The target is phosphoribosyl-ATP pyrophosphatase from Bacillus cereus.

Target sequence: MENTFKLLFETIEERKRNPLPESYTNYLFSKGEDKILKKIGEECTEVIIASKNNDKEELVKEMVDVLYHCFVLLAEKNIPLEDIMEEVTERNGKLSRVGDRREIDTL

Starting antibody Fv: VH: QVQLVQSGAEVKKPGASVKVSCKAFGYTEKFLLYHWVRQAPGQGLEWVGWILFDDGDTNYAQKFQGRVTMTRDTSISTAYMELSRLRSDDTAVYYCARGDNSWDSPFRAKYWGQGTMVTVSS VL: DIQMTQSPSSVSASVGDRVTIACRASQSIKNNLNWYQQRPGKAPQLLIYAASNLQSGVPSRFSGSGSGTDFTLTINSLQPEDFATYYCQQHSLDSSTFGGGTKLEIK

Modelled complex:
């Protein structure tokens, strides 16, 4: 759906295979999962602060930081982005099928 | 456009400590490594260490381990290097340096401070 | 620890000359090598990163080549402003090392 996010994730995976030393992505991989998890929590806090301050520009920036670190976690854990996309697609399909089934089941 | 402005020259006696500051003006980015590099008079460049501006994580050259402390204050966009138990051979210009993209660029020290002369003499 | 050997330590040349400066690493550093120019009394300025990439704003008469352990900075058609000291730098998250420098003097 979003080629931009697919390209971001593919870049992150490539840095795992072919490091660029001192890039922030490779710093995160060098520190490992617990560091990446800590960063997700910290950036989520910044999202909350930006939202409470009604700062739309900052909210967008901090949301991008959350998504980026989540993608680094997926790459660290060897989870393909396609697994996330498939889960979203299945839930959209379940919402549609639940509507159809409700009519059938009540009958 | 980024400018790095360092604190002024210092004259210290052996055994003292010095703390040099490096303030960034213009674009601010939190996911960057700030490097400290020194140059003794008439000598080449020597790496001291780096600090990650975001969370204060550091890595020091072995030669300086135990004598150097790098810190930062995110509220004023300033990095610091403190060198303790000074000796005459610590006399040098101390530079801070950083790149301009944190996520996915190879390291390169594109931006340099003007340097801080630290003179250690009795 | 990675040692960087830079040669020559000095070179005397005329405006218009072609100059080559060598840098050798004690072990493979792939392409994790930068070149800097330093004029007297000034901070270093980045010329080349990742062994061969020209930094924005640097004249095209500068070029870098090499990988692994052997690297070269080439200056074609020297200009008066090119008389300075040149440093190579290997870099990693674990450490960074500069070469001893090459002073380029006007003949």
């Amino acid at each position: 759906m979003e080629n931009t996010f697919k390209l971001l994730f593919e870049t992150i995976e490539e840095r795992k295979r072919n490091p660029l030393p001192e890039s922030y992505t490779n710093y995160l991989f060098s520190k490992g999962e617990d560091k990446i998890l800590k960063k997700i929590g910290e950036e989520c806090t910044e999202v909350i602060i930006a939202s409470k301050n009604n700062d739309k520009e900052e909210l967008v920036k901090e949301m991008v930081d959350v998504l980026y670190h989540c993608f680094v976690l997926l790459a660290e854990k060897n989870i393909p982005l396609e697994d996330i996309m498939e889960e979203v697609t299945e839930r959209n399909g379940k919402l549609s099928r639940v509507g159809d089934r409700r009519e059938i089941d009540t009958l | 456009q980024v400018q790095l402005v360092q604190s002024g020259a210092e004259v210290k006696k052996p055994g003292a400590s010095v703390k040099v500051s490096c303030k960034a003006f213009g674009y601010t980015e939190k996911f960057l490594l700030y490097h400290w590099v020194r140059q003794a008079p008439g000598q080449g460049l020597e790496w001291v260490g780096w600090i990650l501006f975001d969370d204060g994580d550091t890595n020091y050259a072995q030669k300086f381990q135990g004598r150097v402390t790098m810190t930062r204050d995110t509220s004023i966009s300033t990095a610091y290097m403190e060198l303790s138990r000074l000796r005459s051979d610590d006399t040098a210009v101390y530079y801070c340096a950083r790149g301009d993209n944190s996520w996915d660029s190879p390291f390169r020290a594109k931006y340099w401070g003007q340097g801080t002369m630290v003179t250690v003499s009795s | 620890d990675i040692q960087m050997t830079q040669s020559p330590s000095s070179v005397s040349a005329s405006v218009g000359d072609r100059v080559t400066i060598a840098c050798r690493a004690s072990q493979s550093i792939k392409n994790n090598l930068n070149w800097y120019q330093q004029r007297p009394g000034k901070a270093p300025q980045l010329l080349i990163y990742a062994a061969s990439n020209l930094q924005s704003g640097v004249p095209s008469r500068f070029s870098g080549s090499g990988s692994g352990t052997d690297f070269t900075l080439t200056i074609n058609s020297l200009q008066p402003e090119d008389f300075a000291t040149y440093y190579c730098q290997q870099h990693s998250l674990d450490s960074s090392t500069f070469g001893g420098g090459t002073k380029l003097e006007i003949k």

All structures and binding changes described here are computational predictions, and none has been checked by experiment.

The first design, H:F107I, performs about as well in silico as the starting antibody, which remains the reference. (H: and L: mark the heavy and light chains, each numbered sequentially; unprefixed residues are the target's.) In CDR-H3, H:Phe107 rests against Glu22 in a target loop. Isoleucine keeps this contact and adds a backbone hydrogen bond with Pro21, while H:Lys30 loses its salt bridge to Glu62. The aromatic ring appears dispensable in this setting.

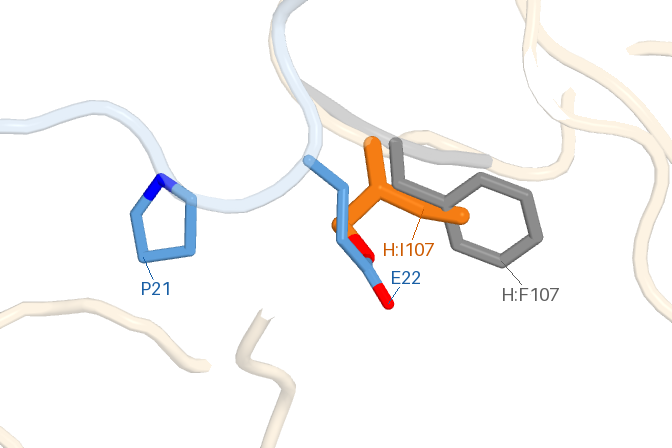
H:F107I beside target Pro21 and Glu22, with the old side chain gray, the new one orange and target residues blue. Only one of the repeated predictions is pictured each time, with dashes for its possible hydrogen bonds; some don't hold up in repeat predictions, and the text doesn't count them.

H:L52I + H:F53L + H:P106A outperforms the reference in silico by a wide margin and replaces it. In CDR-H2, H:Ile52 keeps leucine's contact with Tyr27 but loses Tyr24, and position 53 has no lasting contact in either form. In CDR-H3, H:Pro106 lay against Leu20, whereas H:Ala106 forms a backbone hydrogen bond with Glu22. H:Phe107 now does likewise and also reaches Ser23 and Tyr24, although H:Trp103 loses its bonds to Thr25. Removing proline frees a backbone NH and may let the two loops pair more closely, but the mutations are not tested separately.

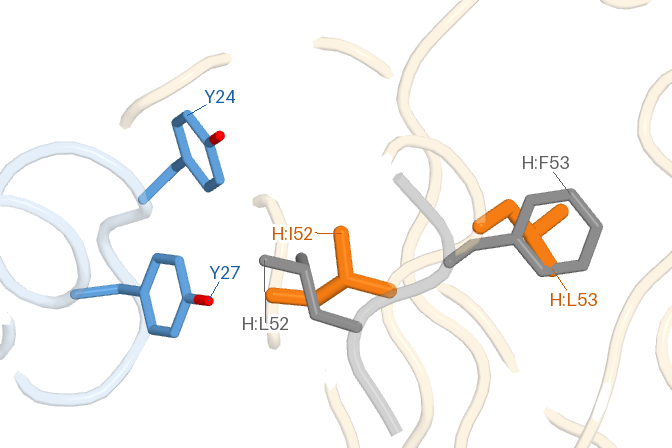
H:L52I + H:F53L, shown with target Tyr24 and Tyr27.

With H:A109M added, the design slightly outperforms the reference in silico, and the mutation is carried forward. Neither side chain at this CDR-H3 position makes steady contact with the target, so the benefit is probably indirect. Elsewhere, H:Ile52 now meets Tyr24, and H:Asp104 gains a hydrogen bond to Ser23.

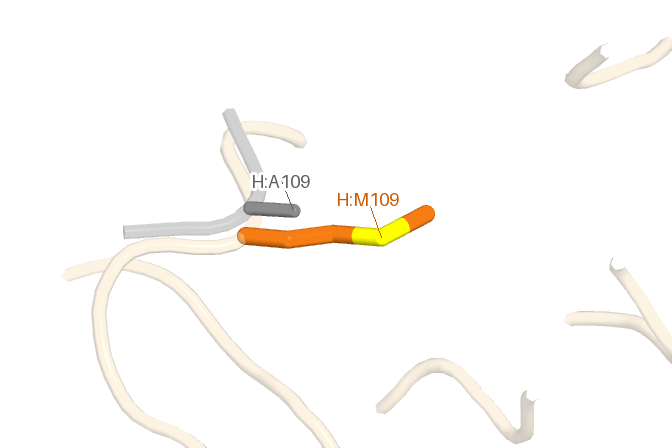
H:A109M, with no target residue near enough to draw.

H:Y34F + L:K30G + L:S92D is roughly level with the reference in silico and is not kept. The first two positions, in CDR-H1 and CDR-L1, do not engage the target before or after. In CDR-L3, L:Ser92 only grazes Pro21, and aspartate makes no lasting contact. A new salt bridge from H:Asp55 to Lys39 may be offset by other shifts, including loss of the bond between H:Asp104 and Ser23.

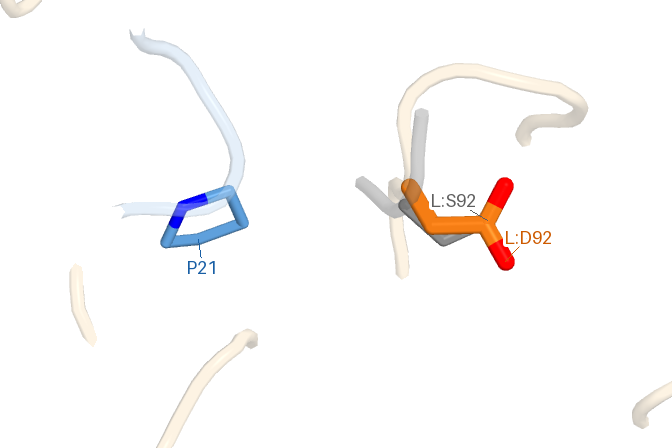
L:S92D, shown with target Pro21.

The design H:K30Y + H:D57L + H:F107T underperforms severely in silico. In the reference, H:Lys30 of CDR-H1 pairs with the acidic Glu62 and Asp65, while H:Asp57 of CDR-H2 pairs with Lys31 and hydrogen-bonds to Tyr27. H:Phe107 lies against Glu22, Ser23 and Tyr27. The mutant cannot be placed reliably on the target, so its contacts are unknown. Removing complementary charges together with a large hydrophobic side chain is a plausible cause.

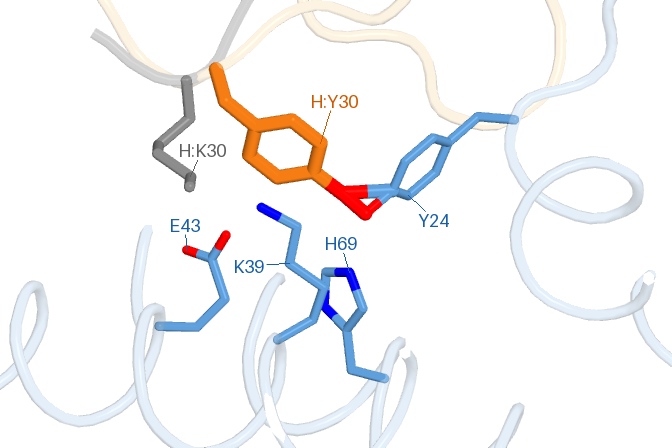
H:K30Y, with the old binder overlaid on the new pose, near target Tyr24, Lys39, Glu43 and His69.

H:E29P + H:Y34F + L:H91N narrowly outperforms the reference in silico and takes its place. In CDR-H1, proline gives up a glancing contact with Lys61, and position 34 still does not engage the target. In CDR-L3, L:His91 leaned on Pro21 and Glu22, whereas L:Asn91 hydrogen-bonds to Glu22. An amide donor suits a carboxylate and could explain the small gain, though the heavy-chain mutations may contribute.

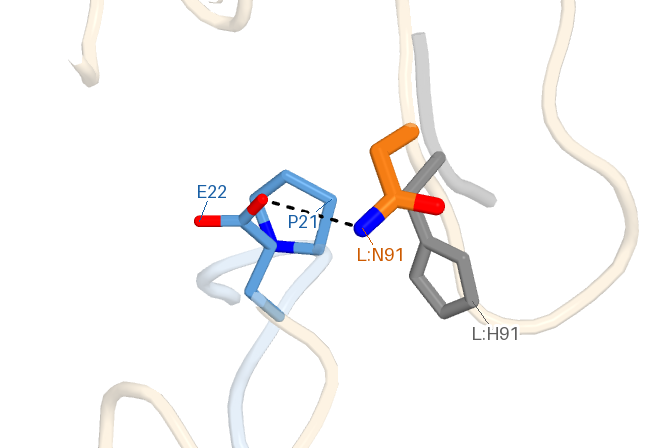
L:H91N beside target Pro21 and Glu22.

In CDR-H3, H:D104Y + H:S105G + H:A106I greatly underperforms the new reference in silico. H:Asp104 forms a salt bridge with Arg15, hydrogen-bonds to Ser23 and touches Leu20. Tyrosine instead lies against Thr11, Arg15 and Leu107, without those polar bonds. Position 105 still only brushes Glu22. H:Ile106 keeps contact with Tyr24, but both it and H:Phe107 lose their backbone bonds to Glu22. The new packing apparently cannot repay the lost charge pairing and hydrogen bonds.

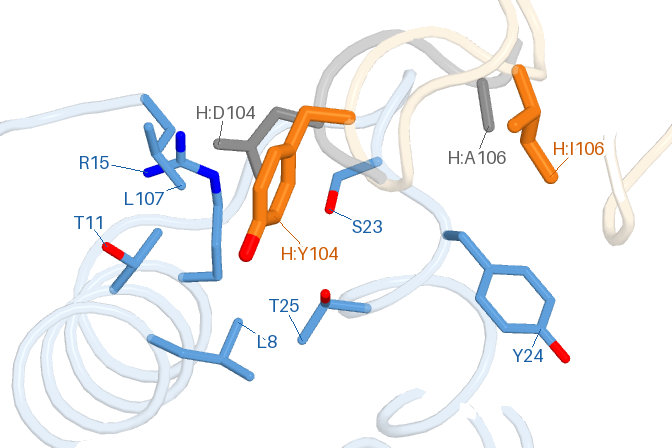
H:D104Y + H:A106I among target residues including Thr11, Arg15, Ser23, Tyr24 and Leu107.

H:F31Y + H:D104T + L:N91Y underperforms in silico. Either aromatic ring at heavy position 31 meets Tyr24. H:Thr104 makes a backbone bond with Ser23 but has no charge to offer Arg15, and L:Tyr91 trades the hydrogen bond to Glu22 for packing against Pro21 and Glu22. Either polar loss could account for the decline.

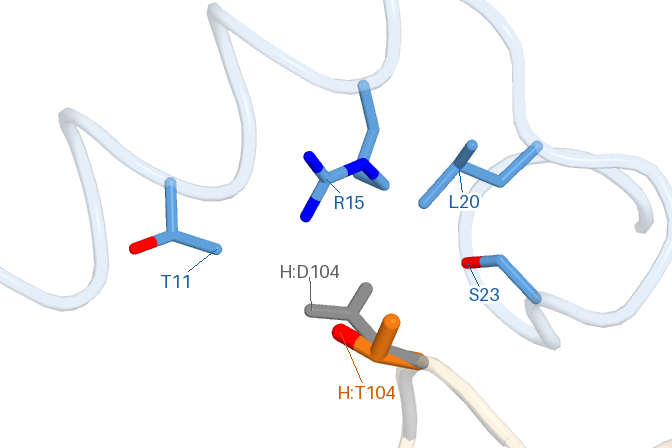
H:D104T with target Thr11, Arg15, Leu20 and Ser23.

Combining H:F34Y + H:I52L + L:N32S leaves performance in silico essentially unchanged, and the reference stands. Both heavy-chain mutations restore starting residues: H:Tyr34 makes no steady contact, and H:Leu52 reaches Tyr24 as well as Tyr27. In CDR-L1, serine touches Pro21 as asparagine did. That these reversions are tolerated suggests that H:Y34F and H:L52I contributed little to the earlier gains.

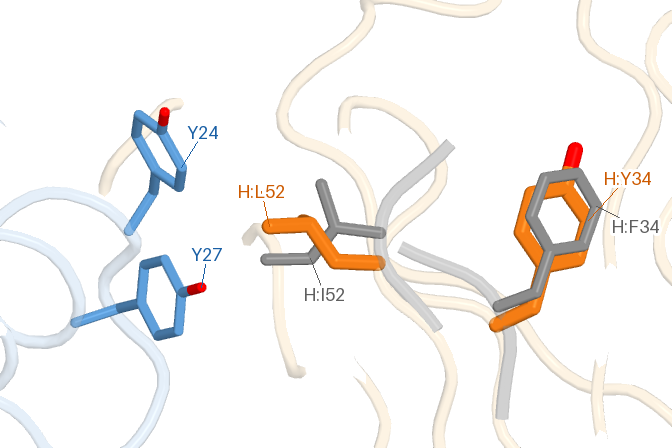
H:I52L + H:F34Y, shown with target Tyr24 and Tyr27.

H:D55Y + H:D104Q + L:S92Y underperforms by a large margin in silico. H:Asp55 of CDR-H2 formed a salt bridge with Lys35; tyrosine instead settles among Tyr24, Lys39, Glu43 and His69 and hydrogen-bonds to Asp65. H:Gln104 bonds to Ser23 and Thr25 but, being neutral, loses the salt bridge to Arg15. L:Tyr92 finds no stable partner. The antibody also shifts on the target, and H:Lys30 parts from Glu43 and Glu62, so the cost may lie in disrupted charge pairing across the site.

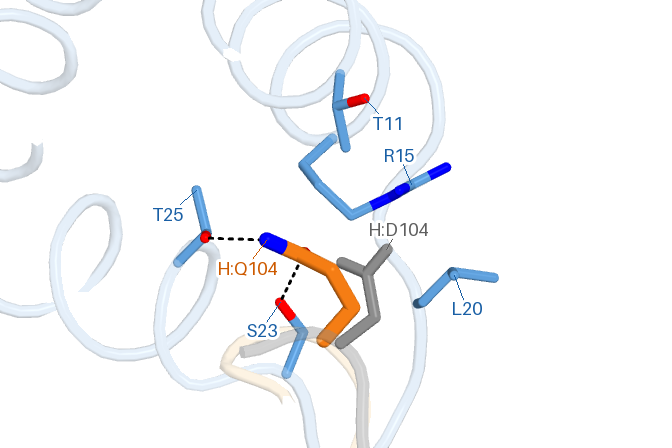
H:D104Q with target Thr11, Arg15, Leu20, Ser23 and Thr25.

With H:D55Y + H:W103F + H:D104W, the antibody underperforms the reference in silico. H:Trp103 spans a hydrophobic patch formed by Leu8, Val64 and Tyr68. The smaller phenylalanine keeps the backbone bond to Tyr24 but reaches only Tyr68 of that patch. H:Trp104 spreads over Leu8, Thr11, Ile12, Arg15 and Thr25, and H:Tyr55 hydrogen-bonds to Glu43. These contacts seem a poor exchange for the original tryptophan's fit and the aspartates' salt bridges to Arg15 and Lys35.

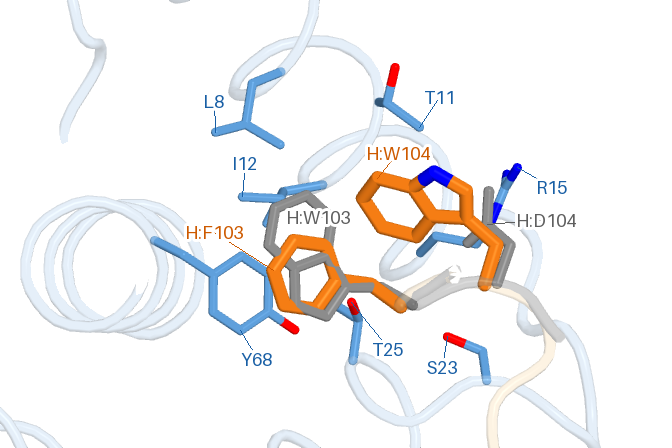
H:D104W + H:W103F among target residues including Leu8, Ile12, Arg15 and Tyr68.

H:I52L + H:R108K + L:N32Y about matches the reference in silico and is set aside. Heavy position 52 still contacts Tyr27, and light position 32 still contacts Pro21. In CDR-H3, H:Lys108 stays against Glu22 without arginine's salt bridge. That bridge may be dispensable, or a new one between H:Lys30 and Asp65 may compensate.

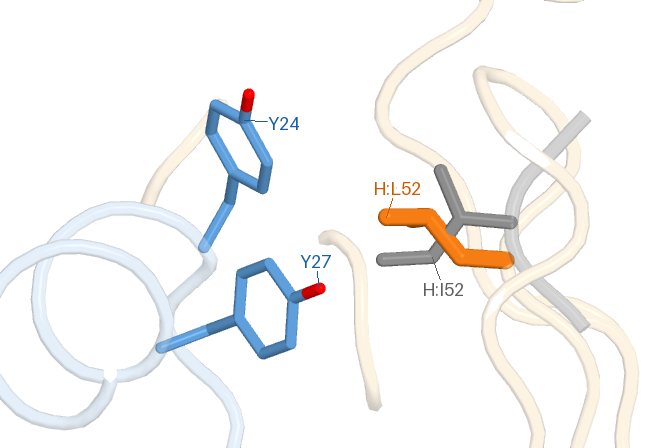
H:I52L near target Tyr24 and Tyr27.

The design H:D55Y + H:D104W + H:S105R underperforms in silico. H:Tyr55 hydrogen-bonds to Tyr24 and lies along Tyr27, Lys35 and Lys39, while H:Trp104 covers Leu8, Thr11, Ile12 and Arg15. H:Arg105, like serine, merely skims Glu22, and L:Asn91 loses its bond to that residue. Again, aromatic surface seems unable to substitute for acidic groups facing Lys35 and Arg15.

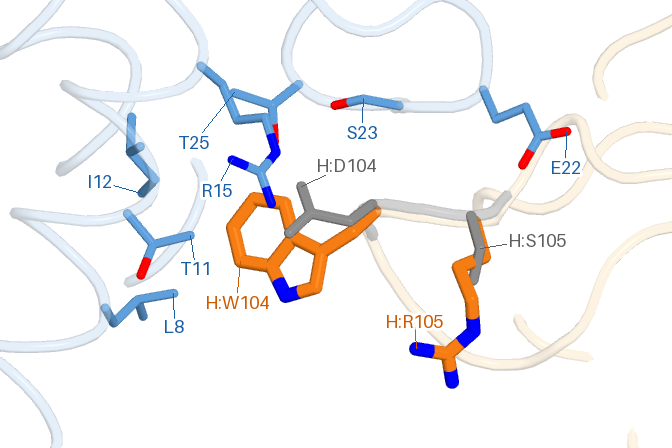
H:D104W + H:S105R with target residues including Leu8, Ile12, Arg15 and Glu22.

In silico, H:D104R + H:S105Y + H:F107Y heavily underperforms the reference. H:Arg104 still touches Leu20 but places a positive charge beside Arg15, where aspartate supplied a negative one. The other mutations alter less: H:Tyr105 hardly reaches Glu22, and H:Tyr107 keeps the backbone bond to Glu22 and the contact with Tyr27. Repulsion is the likeliest explanation, although its effect is not isolated.

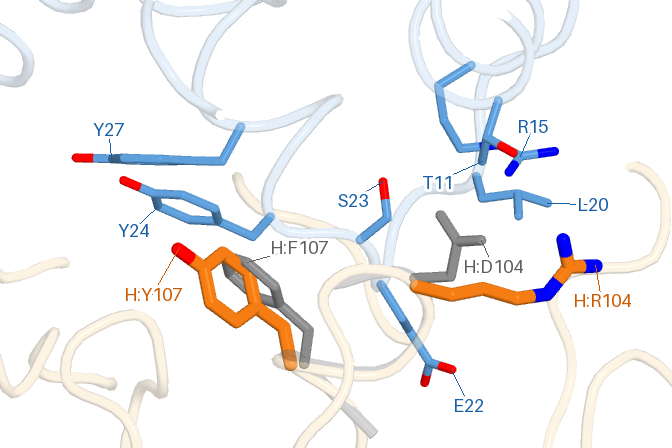
H:F107Y + H:D104R with target residues including Arg15, Leu20, Glu22, Tyr24 and Tyr27.

The best design overall is H:E29P + H:Y34F + H:L52I + H:F53L + H:P106A + H:A109M + L:H91N. It far outperforms the starting antibody in silico, and its interface is predicted with confidence.

Final sequences: VH: QVQLVQSGAEVKKPGASVKVSCKAFGYTPKFLLFHWVRQAPGQGLEWVGWIILDDGDTNYAQKFQGRVTMTRDTSISTAYMELSRLRSDDTAVYYCARGDNSWDSAFRMKYWGQGTMVTVSS VL: DIQMTQSPSSVSASVGDRVTIACRASQSIKNNLNWYQQRPGKAPQLLIYAASNLQSGVPSRFSGSGSGTDFTLTINSLQPEDFATYYCQQNSLDSSTFGGGTKLEIK

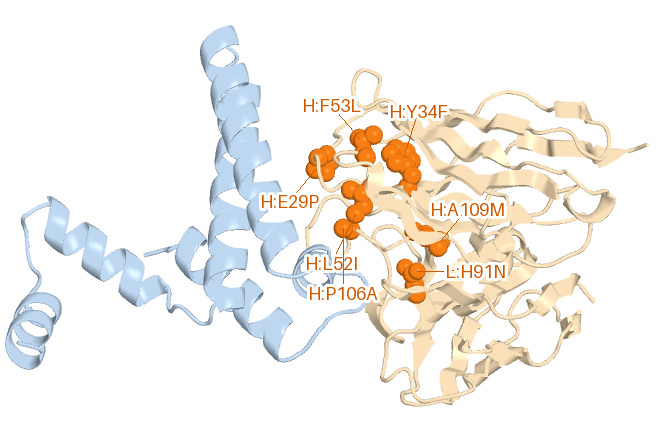
The whole final complex, with the target pale blue, the antibody pale orange and side chains that differ from the start as orange spheres.

Against this target, the predictions favor a CDR-H3 whose backbone pairs with Glu22 and Tyr24. Alanine at H:106 and phenylalanine at H:107 suit that arrangement, and H:Trp103 supplies a large hydrophobic ring for Leu8, Val64 and Tyr68. Hydrogen-bond donors or a positive charge suit the Glu22 side chain, as provided by L:Asn34, L:Asn91 and H:Arg108. Target Tyr24 and Tyr27 take hydrophobic partners, with an aromatic ring at H:31 and either leucine or isoleucine at H:52. L:32 appears to tolerate both small and large side chains.

Around this core, the predictions favor complementary charges: H:Asp104 for Arg15; H:Asp54, H:Asp55 and H:Asp57 for Lys39, Lys35 and Lys31, respectively; and H:Lys30 for Glu43 and Glu62. Every design that replaces H:Asp104 underperforms in silico, although each also carries other mutations. The modelled results argue against trading these charges for aromatic bulk, placing a positive charge beside Arg15, shrinking H:Trp103 or disturbing the backbone bonds to Glu22.